Client: The target is the phosphocarrier protein HPr from Leptospiraceae.

Target sequence: MKQIQLKIREDSTGLHARPASLFVKVAASFPCEIFVIKDDIEVNGKSIMGLMMLALGPGTVFSVKAEGKMEEEALQALETLVVQNFETNAK

Starting antibody Fv: VH: EVQLVQSGAEVKKPGSSVKVSCKASGGTDPYYTVSWVRQAPGQGLEWMGAILALLHLANYAQKFQGRVTITADESTSTAYMELSSLRSEDTAVYYCARKDFHYETPDYWGQGTLVTVSS VL: NFMLTQPHSVSESPGKTVTISCTRSSGSITSRQVQWYQQRPGSAPTTVIYENNKRPSGVPDRFSGSIDSSSNSASLTISGLKTEDEADYYCQSYDSYSREYIFGGGTKLTVL

In silico complex, binder last:
């Protein structure tokens, strides 16, 4: 099990439907369990409904926990996604 | 079983760019990463960056930030690494390595591509 | 970035056991998983250990990996040495501060 702390960028619009769907898409591609934690509230990181309930706004600090196979790779991918403000090089 | 085939050796002048390809034979699903690692003659391995194919999400070593671009084309199962503003110290063998998420397998490595930068 | 320090070279006779160390300069070796790669002359690297101590399919069980938190190091142990084990060996781990992978400097194993 590994856990990291992340922050929604101050210049973000927050973890609304599209950023949440991208987060879930990455999280769901890994075999490990993934959880998102804010103020002691833990939700399934593979659940878009769970993520949106946390209402993570700009500048919000939160944690991501991964447990199981490829847990470190999952956390690295999710960190990259958040640090890059959910911007991708998709064509 | 996946096999990675890289493009052929290149000779480049300082200041130019090189783009190396890495084609996977087999699976085409987007659940993988491709890393790029280089090795100068007689030296060790150096990580350059990687791409998450699913979202085309690339991450680069700070040393190469601004000079390297890593891309992927899922329709052809091909990843690319482009290095610009080449210098003589960029002379190296460039390897791609692919890790698939849904299988209990090691990373697959390409055969390497020698890039020689000489004036 | 942290550094991963390996001995430059090691040598041992066939049938014996060798241990290659990989010492992390700052931060804990236990904070991220360690991989080990084998590179035979003229060939691409191949993974012999991932996730600290796991072997990919096809890697003999005489290859083992371990972590020692007290010395802040990882080790690759190869028992029953064979001449085909003669190669360069690299450890690798992730630097969470710079968000990049770090390789050790490599160890040349000679089997005499």
């Amino acid at each position: 099990m590994k856990q990291i702390q992340l922050k929604i960028r101050e210049d973000s619009t927050g973890l609304h439907a599209r950023p949440a769907s991208l987060f879930v898409k990455v999280a769901a591609s890994f075999p490990c369990e993934i959880f998102v934690i804010k103020d002691d509230i833990e939700v399934n990181g593979k659940s878009i409904m769970g993520l949106m309930m946390l209402a993570l706004g700009p500048g919000t600090v939160f944690s991501v926990k991964a447990e199981g196979k490829m847990e470190e790779e999952a956390l690295q991918a999710l960190e990259t996604l958040v640090v890059q403000n959910f911007e991708t090089n998709a064509k | 079983e996946v096999q990675l085939v890289q493009s052929g050796a290149e000779v480049k002048k300082p200041g130019s760019s090189v783009k190396v390809s890495c084609k996977a034979s087999g699976g085409t699903d987007p659940y993988y990463t491709v890393s790029w690692v280089r090795q100068a003659p007689g030296q060790g391995l150096e990580w350059m960056g990687a791409i998450l194919a699913l979202l085309h999400l690339a991450n680069y070593a700070q040393k190469f930030q601004g000079r390297v671009t890593i891309t992927a084309d899922e329709s052809t199962s091909t990843a690319y690494m482009e290095l610009s503003s080449l210098r003589s110290e960029d002379t190296a063998v460039y390897y791609c390595a692919r890790k698939d998420f849904h299988y209990e397998t090691p990373d697959y490595w390409g055969q390497g591509t020698l890039v020689t930068v000489s004036s | 970035n942290f550094m991963l320090t390996q001995p430059h070279s090691v040598s041992e006779s066939p049938g014996k056991t060798v241990t290659i160390s990989c010492t992390r300069s700052s931060g804990s070796i236990t904070s991220r998983q360690v991989q080990w790669y084998q590179q035979r002359p003229g060939s691409a690297p191949t993974t012999v250990i991932y996730e600290n101590n796991k072997r990919p399919s096809g890697v003999p069980d005489r290859f083992s990996g371990s972590i020692d938190s007290s010395s802040n190091s990882a080790s690759l142990t190869i028992s029953g040495l064979k001449t085909e084990d003669e190669a360069d060996y690299y450890c690798q781990s992730y630097d969470s501060y710079s968000r990049e992978y770090i390789f050790g400097g490599g160890t040349k194993l000679t089997v005499l």

Consultant: Every structure and outcome here is a computed prediction, not a measurement.

Client: Numbering each chain sequentially, the first change is H to Q at heavy position 56, where histidine hydrogen-bonds to target N89 and touches A90. Is this variant predicted to bind worse than the start?

Consultant: No, better, and it becomes the best design so far. Glutamine still touches N89 but loses the hydrogen bonds and the A90 contact, so the contacts don't explain the gain.

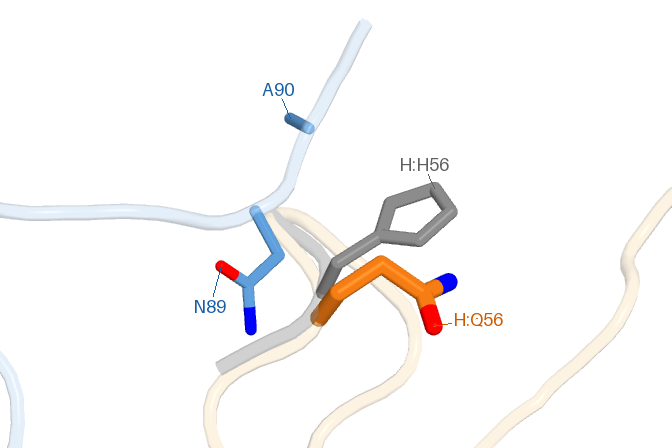
H to Q at heavy position 56, with the old side chain gray, the new one orange, and target N89 and A90 blue. The close-ups each come from a single predicted structure, whose polar contacts are dashed; the discussion ignores those that don't recur across predictions.

Client: Heavy D100 only grazes target M70. Do you estimate that D to R there strengthens, weakens or preserves binding?

Consultant: Weakens it greatly, by this estimate. The antibody has no reliable placement on the target. A long, positive side chain may disturb the binder's own CDR-H3 loop.

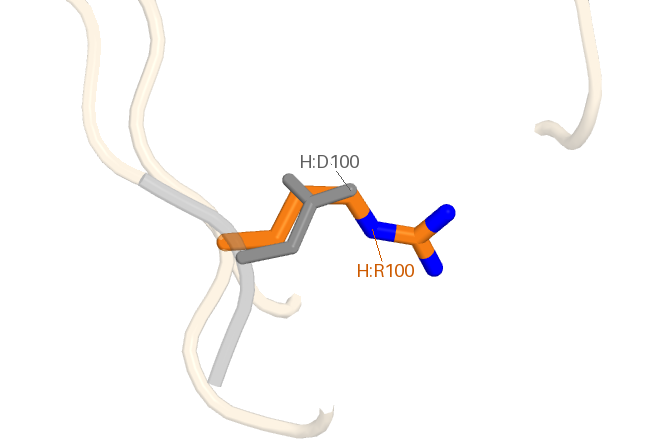
D to R at heavy position 100, with no target residue near enough to draw.

Client: Suppose we have Q to L at heavy position 56, where glutamine touches target N89. Would you expect a poorer binder?

Consultant: No, one predicted to be about as good, so glutamine stays. Leucine also rests against N89, suggesting that this contact doesn't require a polar side chain.

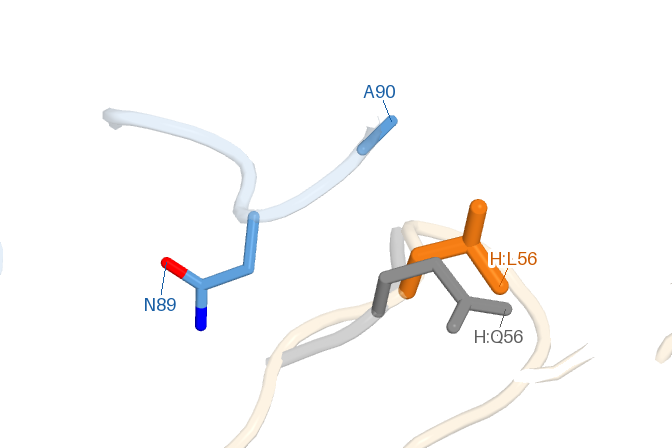
Q to L at heavy position 56, with target N89 and A90.

Client: Take D to P at heavy position 100, the aspartate that skims target M70. Is predicted binding worse than for the best design so far?

Consultant: Yes, worse. Proline skims M70 too, so the cause may lie within the loop, whose shape could depend on aspartate.

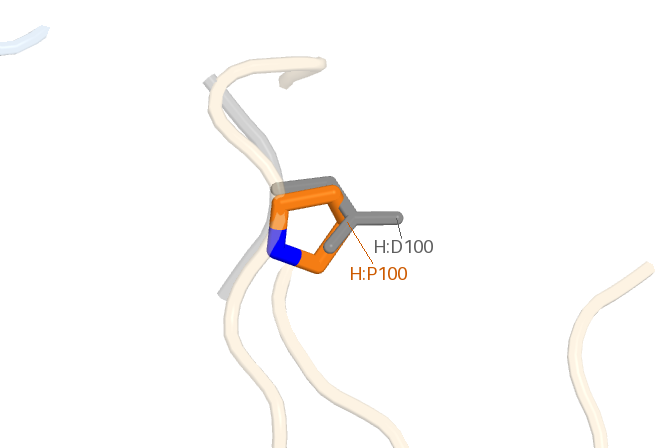
D to P at heavy position 100, with no target residue close enough to show.

Client: Heavy Y31 lies against target S29. What is your estimate for Y to M there?

Consultant: Much weaker predicted binding. Methionine still reaches S29, so the contacts leave the drop unexplained. The broad, rigid ring may provide a fit that a flexible chain cannot.

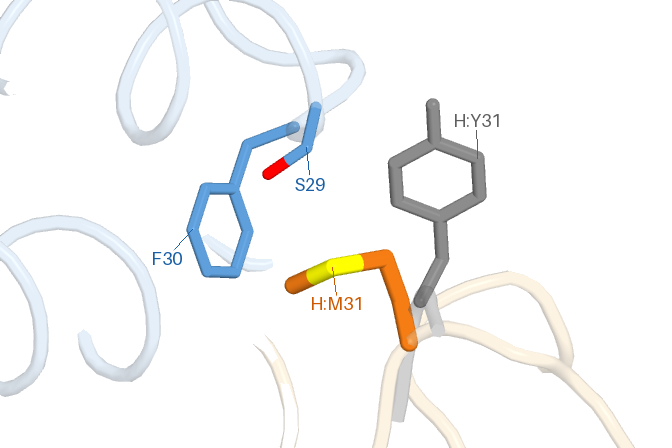
Y to M at heavy position 31, with target S29 and F30.

Client: Suppose we pair E to D at heavy position 104 with S to T at light position 96. The glutamate forms a salt bridge with target K69, and the serine brushes target E79. Would the binder be poorer?

Consultant: Yes, poorer in the prediction. Aspartate touches K69 without the salt bridge, threonine still brushes E79, and heavy F101 loses contact with target S29. The shorter acid may lack the reach, though neither change is tested alone.

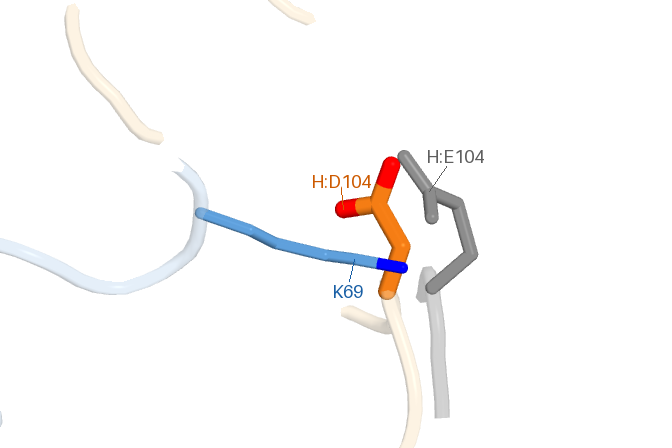
E to D at heavy position 104, with target K69.

Client: Light Y101 rests against target Q76 and hydrogen-bonds to it. Is a variant with Y to K there worse at binding?

Consultant: Yes, it is predicted to be worse. Lysine hardly reaches Q76. Light R32 gains a salt bridge to target E72, while heavy K99 loses its own to target E73. Charge seems a poor substitute for tyrosine's ring and hydroxyl.

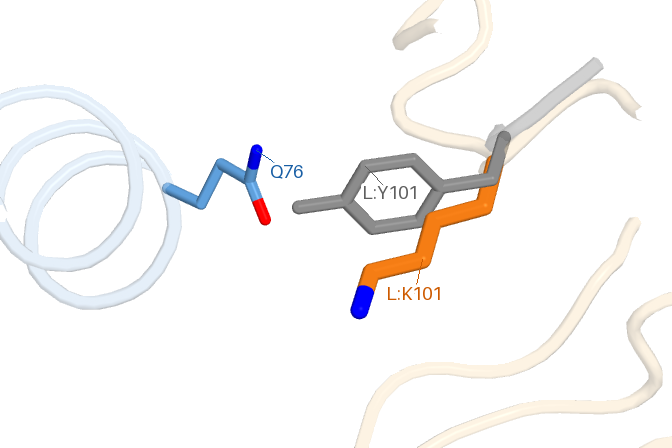
Y to K at light position 101, with target Q76.

Client: Light R99 lies along target E79 and V83. Does R to N there strengthen, weaken or preserve binding?

Consultant: Weakens it sharply, by this estimate, and no dependable bound arrangement emerges. Asparagine is probably too short to span that surface, and it has no positive charge to complement E79.

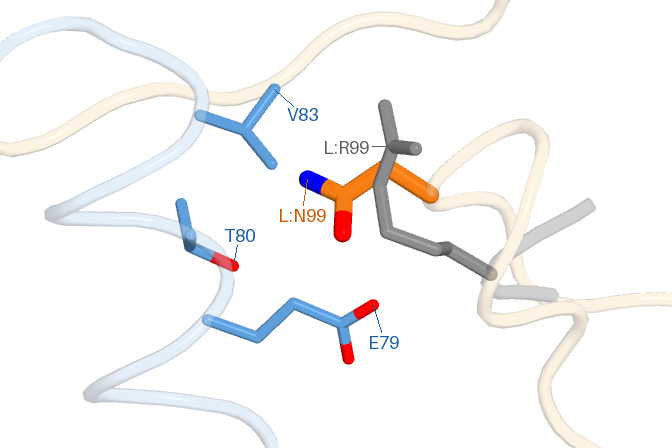
R to N at light position 99, with target E79, T80 and V83.

Client: Suppose Y to R at light position 101 replaces the tyrosine that hydrogen-bonds to target Q76. Would that make a poorer binder?

Consultant: Yes, a poorer one, as modelled. Arginine only grazes Q76. Light R32 gains salt bridges to target E72 and E79, but light Q33 loses its backbone hydrogen bond to E72. As with lysine, new charge pairs elsewhere apparently don't make up for the lost fit at Q76.

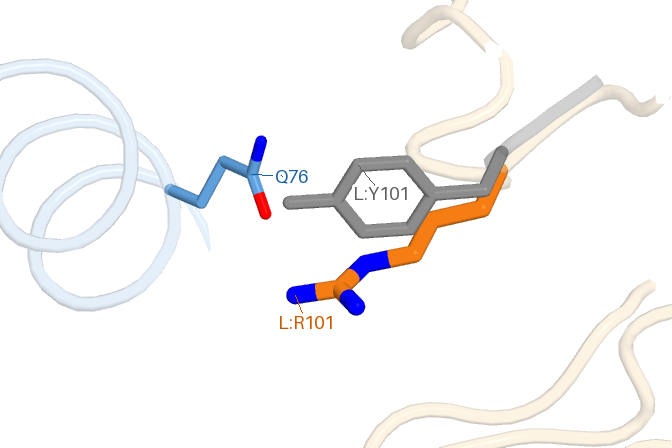
Y to R at light position 101, with target Q76.

Client: Next are Q to N at heavy position 56 and L to D at heavy position 57. The glutamine touches target N89, and the leucine sits against target T80 and L81. Is this variant worse at binding?

Consultant: Yes, predicted to be far worse, with no trustworthy placement on the target. Putting a charge against a largely nonpolar patch of helix is the likely cost, but the two changes aren't separated.

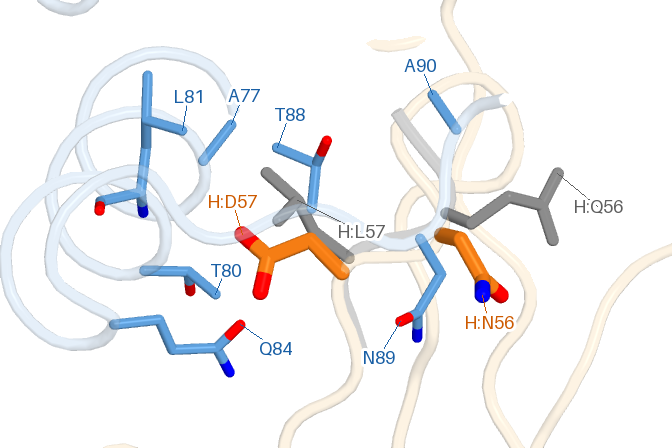
Q to N at heavy position 56 and L to D at 57, laid onto the earlier design's pose, with target A77, T80, L81, Q84 and N89.

Client: Heavy L55 touches target L22, K25, V26 and T88, and its backbone hydrogen-bonds to that of N89. What is your estimate for L to H there?

Consultant: Much stronger predicted binding, making this the best design so far, with heavy Q56 retained. Histidine stays against K25 and V26 and hydrogen-bonds to target S29 and the K25 backbone. Its ring probably suits this helix by offering both a flat surface and polar nitrogens.

The surroundings shift too. Heavy Q56 now makes the backbone bond to N89, heavy L57 reaches target A77, and heavy N59 meets target T80. Meanwhile heavy L54 leaves K25, heavy K99 leaves target E73, and light T30 loses its hydrogen bond to target K2.

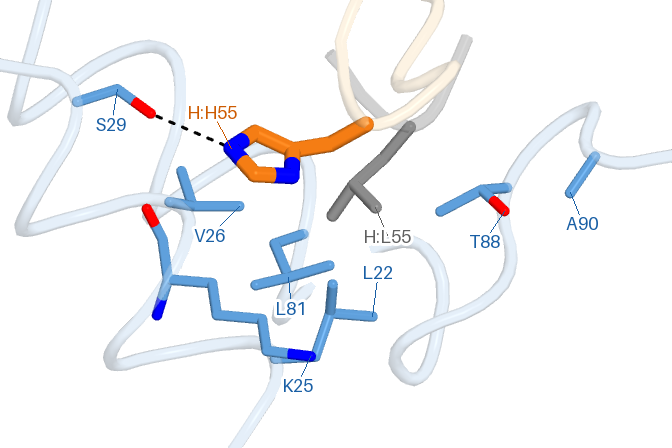
L to H at heavy position 55, with target L22, K25, V26, S29 and T88.

Client: Suppose we add Y to L at heavy position 31 and E to G at heavy position 104. The tyrosine touches target S29, and the glutamate now only skims target K69. Would the binder be poorer?

Consultant: Yes, it is expected to be. Leucine touches target S29 and F30, glycine makes no lasting contact, and heavy H55 loses its bond to the target K25 backbone. Losing the ring, loosening CDR-H3, or both could be responsible.

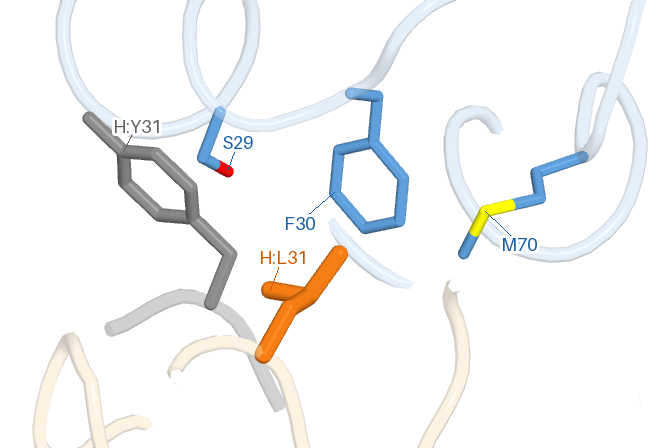
Y to L at heavy position 31, with target S29, F30 and M70.

Client: What about R to E at light position 99, where arginine meets target E79 and V83? Is that worse than the best design so far?

Consultant: Yes, far worse in the prediction, which finds no convincing bound position. The new negative charge probably repels E79.

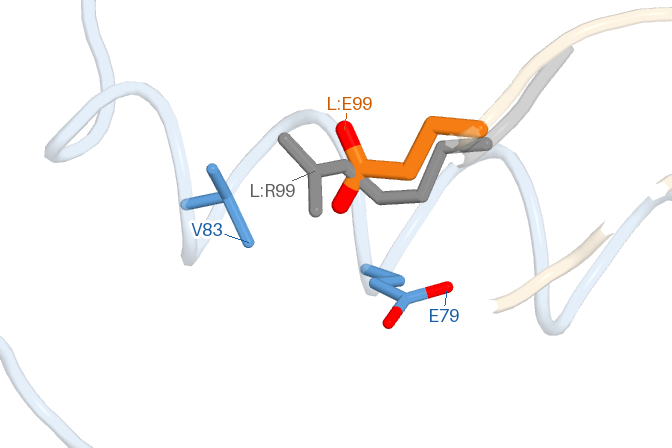
R to E at light position 99, laid onto the earlier design's pose, with target E79 and V83.

Client: At that same contact with E79 and V83, does R to H at light position 99 strengthen, weaken or preserve binding?

Consultant: Weakens it, by this estimate. Histidine touches E79 and hydrogen-bonds to it, but misses V83. Together with asparagine and glutamate, this suggests that the site favors arginine's length and positive charge.

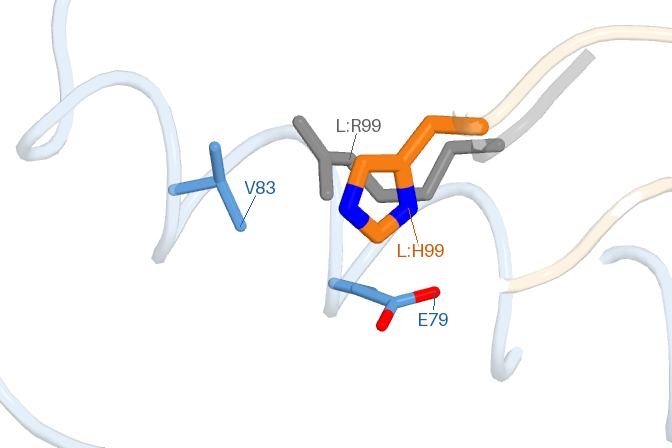
R to H at light position 99, with target E79 and V83.

Client: Suppose we combine Q to H at heavy position 56 with F to L at heavy position 101. The glutamine touches target N89 and A90, bonding backbone to backbone with N89. The phenylalanine touches target S29, F30 and M70. Would the binder be poorer?

Consultant: No, it is predicted to be better, and both changes are carried forward. Histidine keeps glutamine's contacts, while leucine keeps S29 and F30 but gives up M70. Heavy L52 gains contact with target V26 and S29, and heavy E104 with target K69. The smaller leucine may let the loops settle closer, but neither change can take the credit alone.

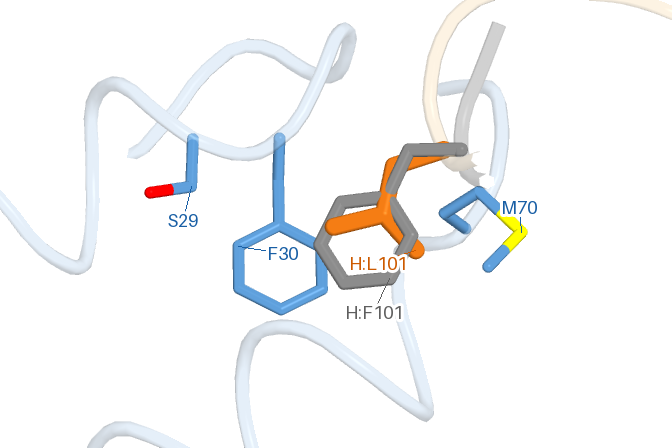
F to L at heavy position 101, with target S29, F30 and M70.

Client: Now take H to I at heavy position 55 and H to L at heavy position 56. The first histidine touches target K25 and V26 and hydrogen-bonds to S29 and the K25 backbone. The second lies against target N89 and A90. Is this variant worse at binding?

Consultant: Yes, worse as computed. Leucine preserves the contacts at 56, including the backbone bond. Isoleucine touches target L22, V26 and T88 and makes a backbone hydrogen bond to T88, but the bonds to K25 and S29 are gone. Heavy L54 regains K25, while heavy L52 loses S29 and heavy L57 loses target V26 and A77. Position 55 is the likelier cause, since nonpolar leucine also fares worse than histidine there.

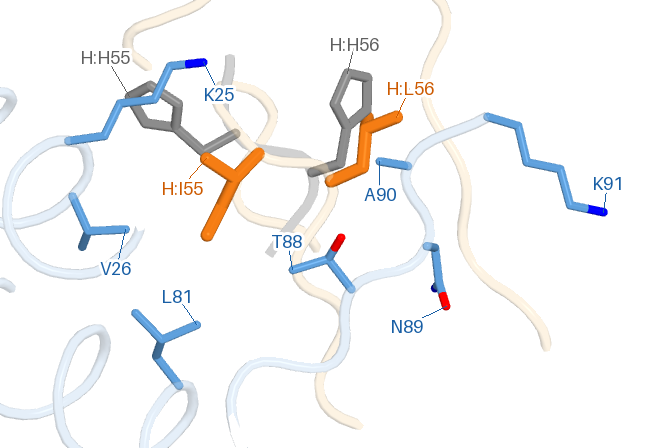
H to I at heavy position 55 and H to L at 56, with target K25, V26, T88, N89 and A90.

Client: Light Y94 rests against target Q76. What is your estimate for Y to E there?

Consultant: Much weaker predicted binding, with no reliable model of the complex. The change removes an aromatic surface and probably brings a negative charge too near target E79.

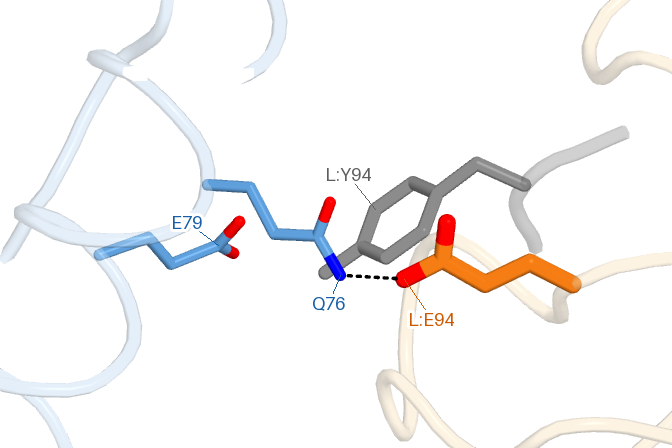
Y to E at light position 94, with target Q76 and E79.

Client: Which design comes out best overall?

Consultant: The one with L to H at heavy position 55 and F to L at heavy position 101, with heavy position 56 back at its starting histidine. It is predicted to bind far better than the start, and its interface is modelled with confidence.

Final design: VH: EVQLVQSGAEVKKPGSSVKVSCKASGGTDPYYTVSWVRQAPGQGLEWMGAILALHHLANYAQKFQGRVTITADESTSTAYMELSSLRSEDTAVYYCARKDLHYETPDYWGQGTLVTVSS VL: NFMLTQPHSVSESPGKTVTISCTRSSGSITSRQVQWYQQRPGSAPTTVIYENNKRPSGVPDRFSGSIDSSSNSASLTISGLKTEDEADYYCQSYDSYSREYIFGGGTKLTVL

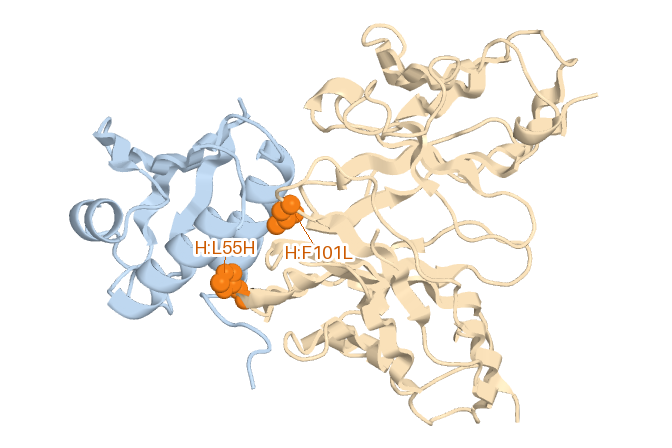
The whole final complex, with the target pale blue, the binder pale orange, and side chains that differ from the start as orange spheres.

Client: So what does this target want from a binder?

Consultant: Along the target's K25 to S29 helix, the predictions favor histidine at heavy 55, which combines close contact with hydrogen bonding, and tyrosine at heavy 31. Leucine at heavy 101 fits against target S29 and F30, though it is only assessed alongside histidine at heavy 56. That position seems more tolerant, perhaps because it can bond to target N89 through its backbone.

On the helix carrying target Q76 to V83, they favor nonpolar leucine at heavy 57, tyrosines at light 94 and 101 against Q76, and a long, positive arginine at light 99 across E79 and V83. They also favor keeping heavy D100, despite its slight contact, and heavy E104, which forms a salt bridge with target K69. The evidence for heavy 57 and 104 comes only from paired changes.

The predictions argue against acids facing that second helix, lysine or arginine at light 101, arginine or proline at heavy 100, and purely nonpolar side chains at heavy 55.